# Design review of a nanobody against receptor-type tyrosine-protein phosphatase beta

The target was a fibronectin type-III domain of human receptor-type tyrosine-protein phosphatase beta.

Target sequence: VPDKVQGVSVSNSARSDYLRVSWVHATGDFDHYEVTIKNKNNFIQTKSIPKSENECVFVQLVPGRLYSVTVTTKSGQYEANEQGNGRTIPEPVKDLTLRN

Starting nanobody, numbered sequentially along the chain: DVQLVESGGGLVQPGGSLRLSCAASGRSLSTYVSGWFRQAPGKAREFVVAILPTGSKHDAVSLEGRFTISRDNAKNTVYLQINSLRPEDTAVYYCASREQTSNTVVLIEESFAYWGQGTLVTVSS

Predicted complex (target, then binder):
Amino acid sequence: VPDKVQGVSVSNSARSDYLRVSWVHATGDFDHYEVTIKNKNNFIQTKSIPKSENECVFVQLVPGRLYSVTVTTKSGQYEANEQGNGRTIPEPVKDLTLRN
Amino acid sequence: DVQLVESGGGLVQPGGSLRLSCAASGRSLSTYVSGWFRQAPGKAREFVVAILPTGSKHDAVSLEGRFTISRDNAKNTVYLQINSLRPEDTAVYYCASREQTSNTVVLIEESFAYWGQGTLVTVSS
Repeated sequence: VPDKVQGVSVSNSARSDYLRVSWVHATGDFDHYEVTIKNKNNFIQTKSIPKSENECVFVQLVPGRLYSVTVTTKSGQYEANEQGNGRTIPEPVKDLTLRN
Repeated sequence: DVQLVESGGGLVQPGGSLRLSCAASGRSLSTYVSGWFRQAPGKAREFVVAILPTGSKHDAVSLEGRFTISRDNAKNTVYLQINSLRPEDTAVYYCASREQTSNTVVLIEESFAYWGQGTLVTVSS
């Protein structure tokens, strides 16, 4: 079983549609990270991140929304994970034409 | 091309369990994101659970962990284990897949390229 990461940190960088996830590198042998973000509305997005990196960003998120974040260390069929949370900045309605 | 055929649906009592199978042909699912969706009468089709090529598993938060996916690469088959069945789980269950060619996967209906014809699960007393 690979080591899990430490220090999962989630920042909105004062943005309403953006979260940055960072962590301290896992120790030992492993293949890569998988970073998954979820919200209560069953939205799930996952990114495969090389072992040489310790951060990633998620964009085009819903303003003012709480996201749960999981950083998973993968080593073949084995895995370990650590969790965090982040909330995008709310913003007032600005334009009623179309924003998707 | 990948062809998906679901099986294992049927009538079950509340509190029971059921295992659905999704046999794939044409291509190995080892490099595919594979998952299950369901469509209850009068409702939109919704995400249930998925497994990535890496073996990582993700489930819809609203389903409270009652749904578990697994994959047997030797049989080129994906399974859905449904436990503690409730009447609201009554739906047609669809197997879906897409080859993972990007480091990012969004688990929504539009992300999947191949679909089975569905298998009906009915939960009633």

All structures and binding outcomes here were computed predictions, with no experiment behind them.

Trial 1. With phenylalanine in place of the binder's Leu107, in CDR3, its hold on the target was predicted to stay about the same. Both residues lay against target Ile44 and hydrogen-bonded to it backbone to backbone. The ring also reached target Thr46, while binder His58 traded contact with Ile44 for a hydrogen bond to target Glu34. The starting design remained the template, the best design so far.

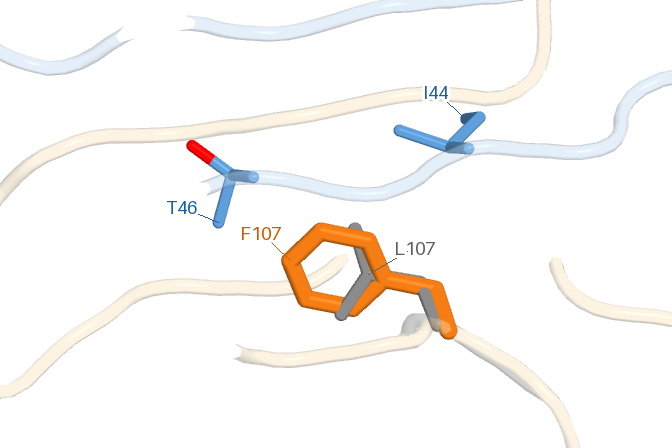
Phenylalanine in place of Leu107 near target Ile44 and Thr46, with the old side chain gray, the new one orange and target residues blue. Throughout, dashed lines are the polar contacts of just the one model drawn; the description keeps to bonds found in a majority of the models.

Trial 2. Under tryptophan in place of Leu52, in CDR2, predicted affinity fell sharply. Leucine had only grazed target Glu34 and Thr46, and the variant had no reliable bound position. The large indole may not have fitted there, and the template was kept.

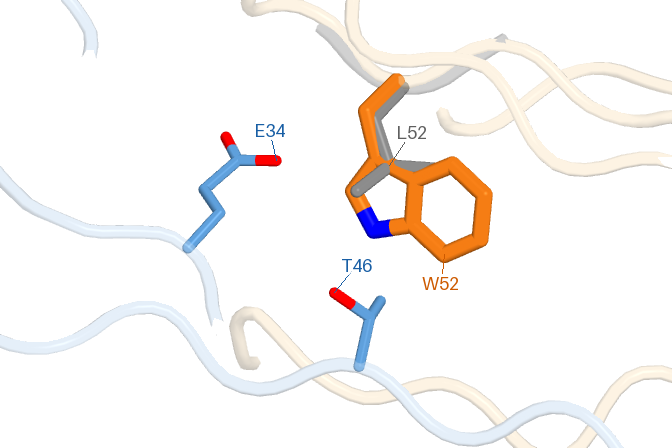
Tryptophan in place of Leu52, overlaid on the earlier pose near target Glu34 and Thr46.

Trial 3. The consequence of leucine in place of Thr104 and isoleucine in place of Val106, both in CDR3, was roughly preserved binding in the model. Leucine still touched target Lys47 but lost threonine's hydrogen bond to it and the contact with target Gln45. Isoleucine, branched like valine, stayed against target Phe43 and Gln45. Neither replacement was adopted.

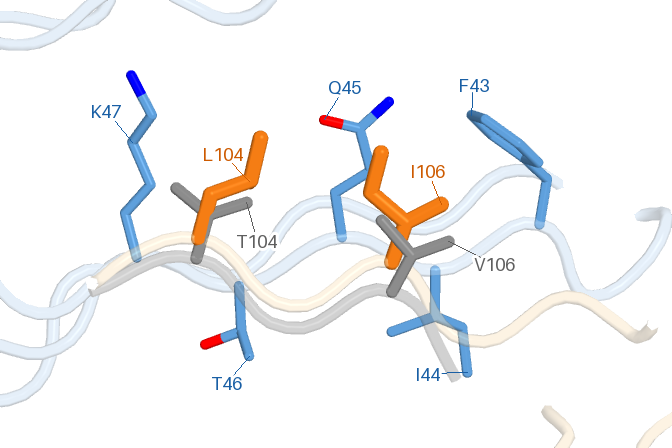
Leucine in place of Thr104 and isoleucine in place of Val106, along target Phe43 to Lys47.

Trial 4. The binder was altered in CDR2 by arginine in place of both Thr54 and Asp59, and its predicted grip tightened. Position 54 gave up a hydrogen bond to target Glu34 and settled against target His32. Position 59 lost its salt bridge to target Lys38, now only brushing that residue and Ile44. Binder His58 gained a hydrogen bond to Glu34, but that had brought no benefit in trial 1, so the contacts left the gain unexplained. This pair entered the template.

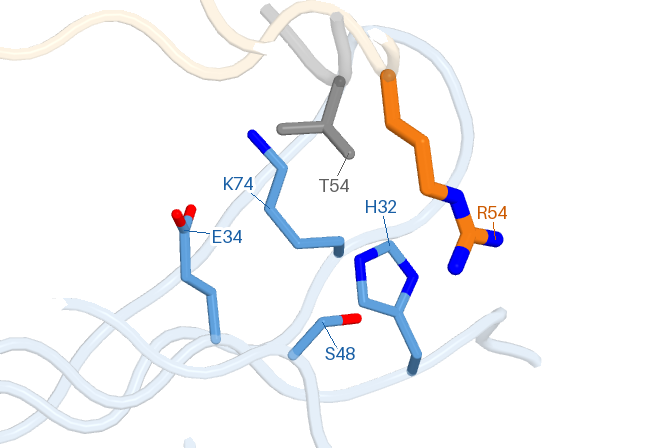
Arginine in place of Thr54, with target His32, Glu34, Ser48 and Lys74.

Trial 5. When glutamine stood in place of both Leu52 and Thr104, the binder's hold was predicted to loosen greatly. The light contacts at 52 and threonine's hydrogen bond to target Lys47 gave way to an uncertain pose. Since position 52 had already proved sensitive, it was the likelier cause. The template stood.

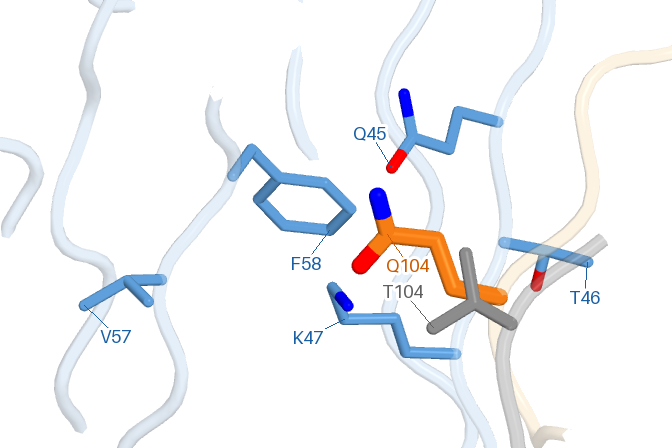
Glutamine in place of Thr104, overlaid on the earlier pose near target Gln45, Thr46 and Lys47.

Trial 6. Under threonine in place of Asn103, in CDR3, and isoleucine in place of Val106, computed affinity moved downward. Position 103 kept its backbone pairing with target Ser48, but the side-chain hydrogen bond to that residue's backbone disappeared. Isoleucine kept valine's contacts and had been tolerated in trial 3, which suggested that the shorter threonine was responsible. Both were dropped.

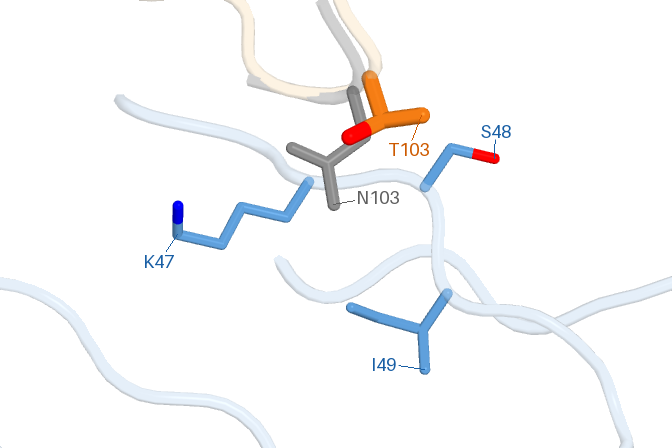
Threonine in place of Asn103, with target Lys47, Ser48 and Ile49.

Trial 7. Tyrosine in place of His58, in CDR2, together with threonine in place of Asn103, left predicted binding much weaker. Histidine had hydrogen-bonded to target Glu34 and rested on Thr36, whereas the variant could not be placed with confidence. Thr103 had still allowed a pose in trial 6, so the larger tyrosine ring was the stronger suspect. The template was unchanged.

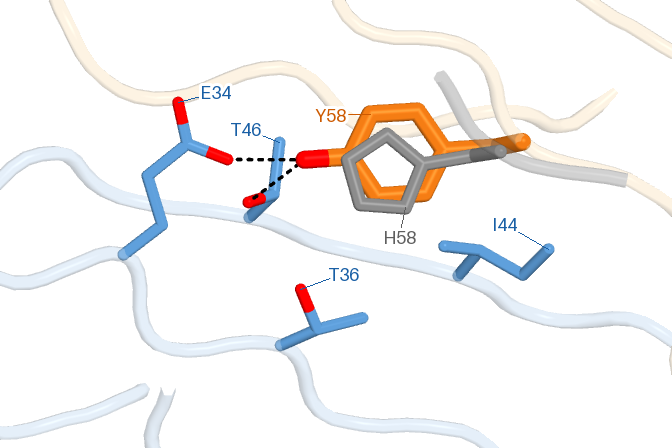
Tyrosine in place of His58, with target Glu34, Thr36, Ile44 and Thr46.

Trial 8. The binder was altered by aspartate in place of Thr104, and its modelled grip tightened. Threonine's hydrogen bond to target Lys47 became a salt bridge, and the contact with target Gln45 became a hydrogen bond. A carboxylate suits a positive lysine beside an amide donor, which probably explained the gain. Asp104 joined the two arginines in the template.

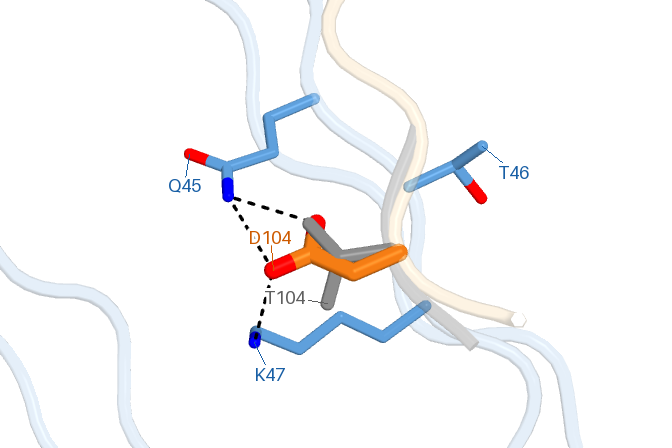
Aspartate in place of Thr104, with target Gln45, Thr46 and Lys47.

Trial 9. With leucine in place of Asp104 and histidine in place of Val106, the binder's hold was expected to loosen greatly. No dependable pose emerged. Leucine removed the charge that paired with target Lys47, and histidine put a polar ring where valine had met target Phe43. Leu104 had been tolerated earlier, so histidine probably added to the damage. Neither was kept.

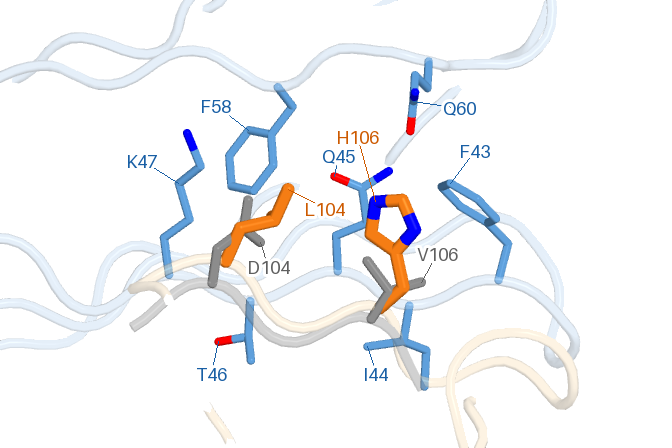
Leucine in place of Asp104 and histidine in place of Val106, with target Phe43, Gln45 and Lys47.

Trial 10. Under aspartate in place of Asn103 and leucine in place of Val106, predicted affinity dropped steeply. Position 103 still paired with the backbone of target Ser48, and position 106 still lay against target Phe43 and Gln45. These unchanged contacts did not account for the loss, and the template stayed.

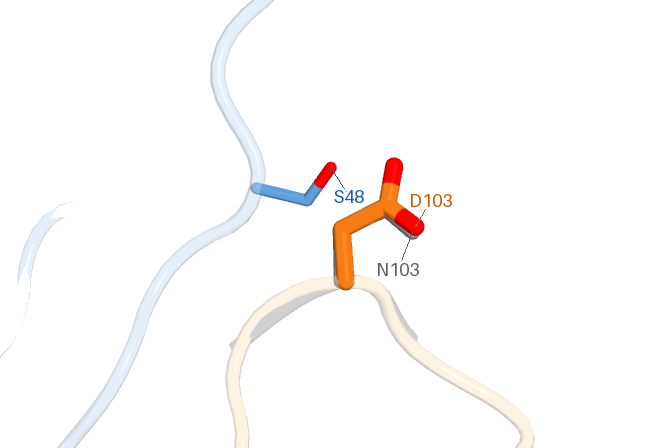
Aspartate in place of Asn103, beside target Ser48.

Trial 11. The consequence of lysine in place of Ser56, in CDR2, and threonine in place of Val105, in CDR3, was greatly weakened binding in the model. Serine had hydrogen-bonded to target Glu34 and Lys74, and valine had paired with the backbone of target Thr46. The variant found no trustworthy pose. A long, positive side chain near Lys74 may have been unfavorable, though the replacements were not tested apart. Both were discarded.

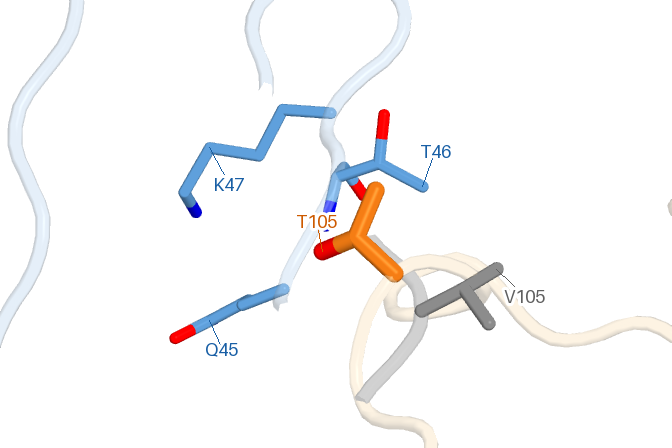
Threonine in place of Val105, overlaid on the earlier pose near target Gln45, Thr46 and Lys47.

Trial 12. The binder was altered by threonine in place of Asp104 and glutamine in place of Val106, and its predicted grip loosened severely. Threonine could not keep the salt bridge to target Lys47, but earlier designs had docked with it. The loss of any settled pose therefore pointed toward polar glutamine beside target Phe43. The template was retained.

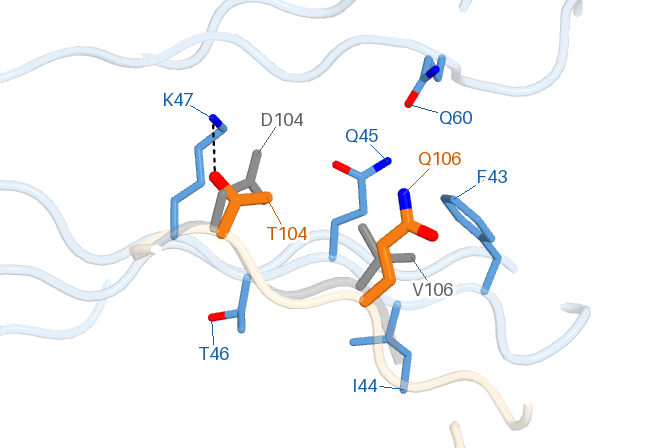
Threonine in place of Asp104 and glutamine in place of Val106, with target Phe43, Gln45 and Lys47.

Trial 13. When tyrosine stood in place of His58 and threonine in place of Asp104, the computed hold became far looser. In this template, histidine bonded to target Glu34 and nestled against Thr36, Ile44 and Thr46. As in trial 7, the tyrosine variant lacked a credible pose, suggesting crowding on top of the lost salt bridge at 104. Neither replacement went forward.

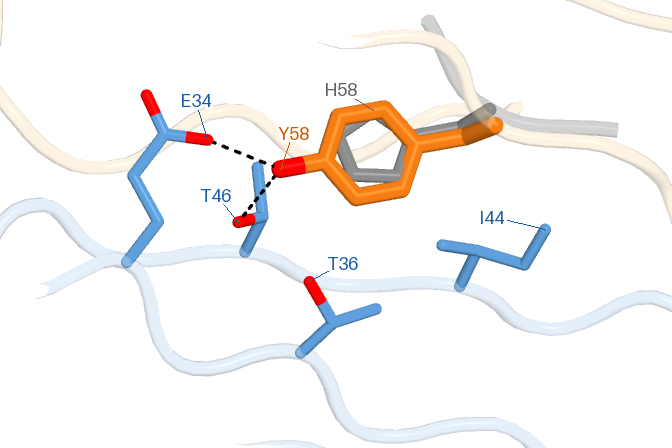
Tyrosine in place of His58, among target Glu34, Thr36, Ile44 and Thr46.

Trial 14. Under glycine in place of Arg54 and threonine in place of Asn103, predicted affinity moved downward. Arginine had lightly touched target His32 and Ser48, whereas glycine made no lasting contact. Threonine kept the backbone pairing with Ser48. Either replacement could have contributed, and the template stood.

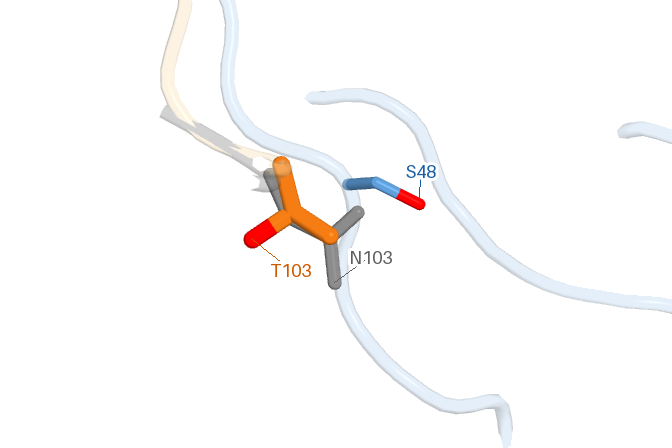
Threonine in place of Asn103, beside target Ser48.

Trial 15. Threonine in place of Lys57, in CDR2, left modelled binding much weaker. Lysine had no persistent contact with the target, yet the variant could not be docked reliably. The contacts offered no explanation, although an effect on loop shape or charge was possible. Lys57 was retained.

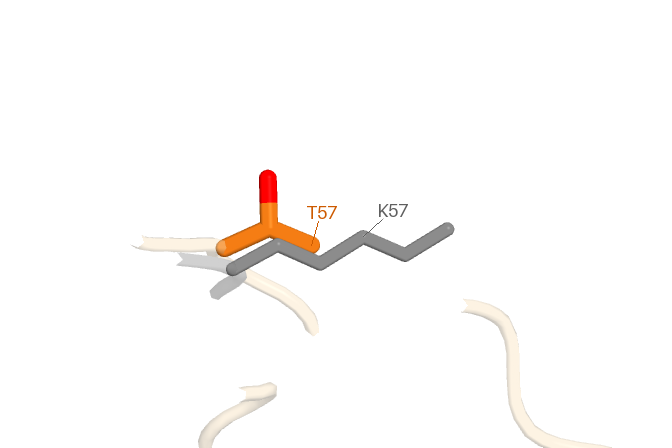
Threonine in place of Lys57, with no target residue close enough to draw.

Trial 16. The binder was altered by methionine in place of Leu52 and isoleucine in place of Leu107, and its predicted grip loosened greatly. Leu52 had skimmed target Glu34 and Thr46, and Leu107 had paired with target Ile44. Although both replacements were conservative, the pose became uncertain, and neither could be singled out. The template was kept.

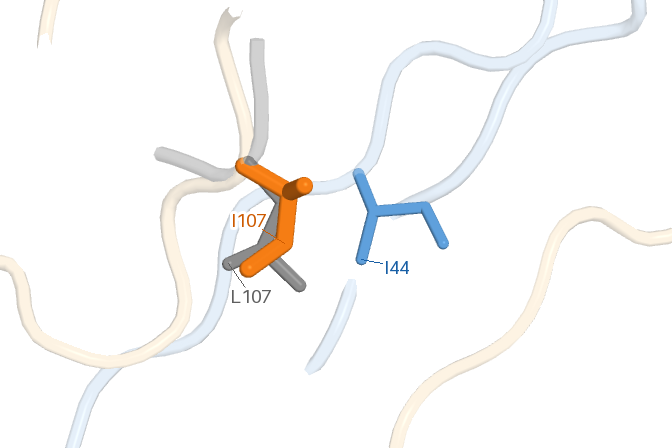
Isoleucine in place of Leu107, overlaid on the earlier pose beside target Ile44.

Trial 17. With glutamine in place of Leu52 and isoleucine in place of Leu107, the hold was predicted to loosen drastically. The same contacts were at stake, and again no convincing pose formed. Bulky, flexible and polar substitutes at 52 had all accompanied this result, suggesting that leucine's shape supported CDR2. Isoleucine's own effect remained unknown, and both replacements were dropped.

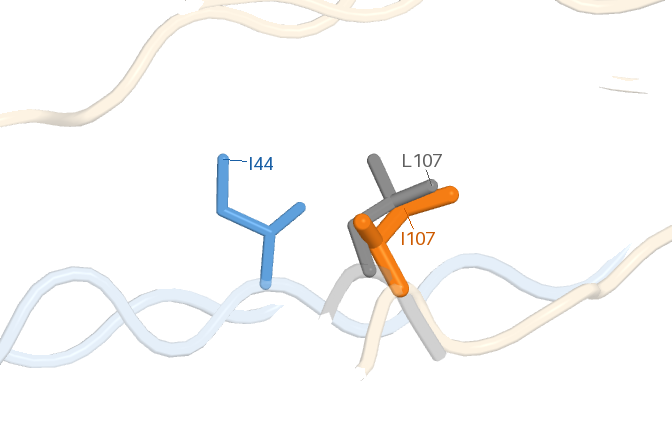
Isoleucine in place of Leu107, laid onto the earlier pose next to target Ile44.

Trial 18. Under phenylalanine in place of Arg98 and lysine in place of Glu99, both in CDR3, predicted affinity moved upward. Neither position touched the target steadily, before or after. Elsewhere, binder Val105 gained packing against target Thr46, and framework Ser62 lost a backbone hydrogen bond to target Asn42. The benefit was presumably indirect, perhaps through the shape of CDR3. The pair entered the template.

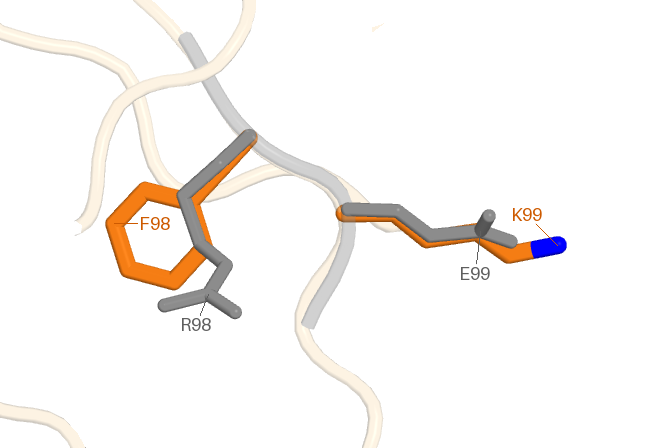
Phenylalanine in place of Arg98 and lysine in place of Glu99, with no target residue close enough to draw.

The best design overall carried Arg54, Arg59, Phe98, Lys99 and Asp104. It was predicted to bind far better than the starting nanobody, with moderate confidence in the modelled interface.

Final sequence: DVQLVESGGGLVQPGGSLRLSCAASGRSLSTYVSGWFRQAPGKAREFVVAILPRGSKHRAVSLEGRFTISRDNAKNTVYLQINSLRPEDTAVYYCASFKQTSNDVVLIEESFAYWGQGTLVTVSS

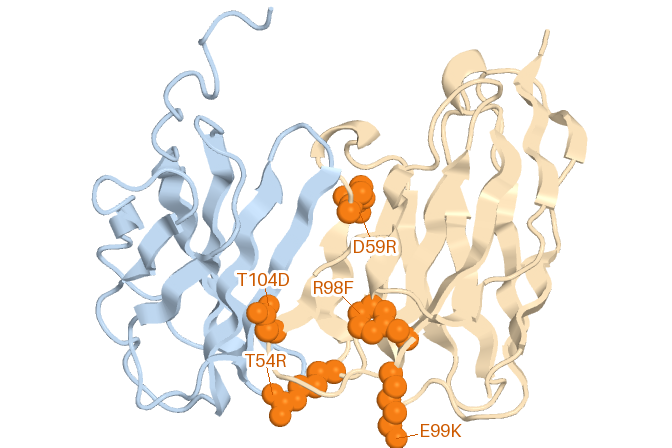
The final complex, with the target pale blue, the binder pale orange and side chains that differ from the start as orange spheres.

The predictions favored a binder whose CDR3 ran along the target's strand from Phe43 to Ser48, with binder positions 103, 105 and 107 pairing with the backbones of Ser48, Thr46 and Ile44. The clearest side-chain preference was aspartate at 104, facing target Lys47 and Gln45. Asparagine was favored at 103, a branched hydrophobe such as valine or isoleucine at 106 against target Phe43, and leucine or phenylalanine at 107.

In CDR2, the predictions favored compact polar residues, Ser56 near target Glu34 and His58 over Thr36, Ile44 and Thr46, along with the original Leu52 and Lys57. Binder framework residues completed the interface, Phe47 against target Ile44 and Glu46, Ala60 and Ser62 around target Asn42. The arginines at 54 and 59, like Phe98 and Lys99, were supported only as pairs.

The predictions argued most directly against tryptophan at 52 and threonine at 57. On evidence from paired replacements, they also disfavored other substitutes at 52, tyrosine at 58, threonine or aspartate at 103, and polar side chains at 106.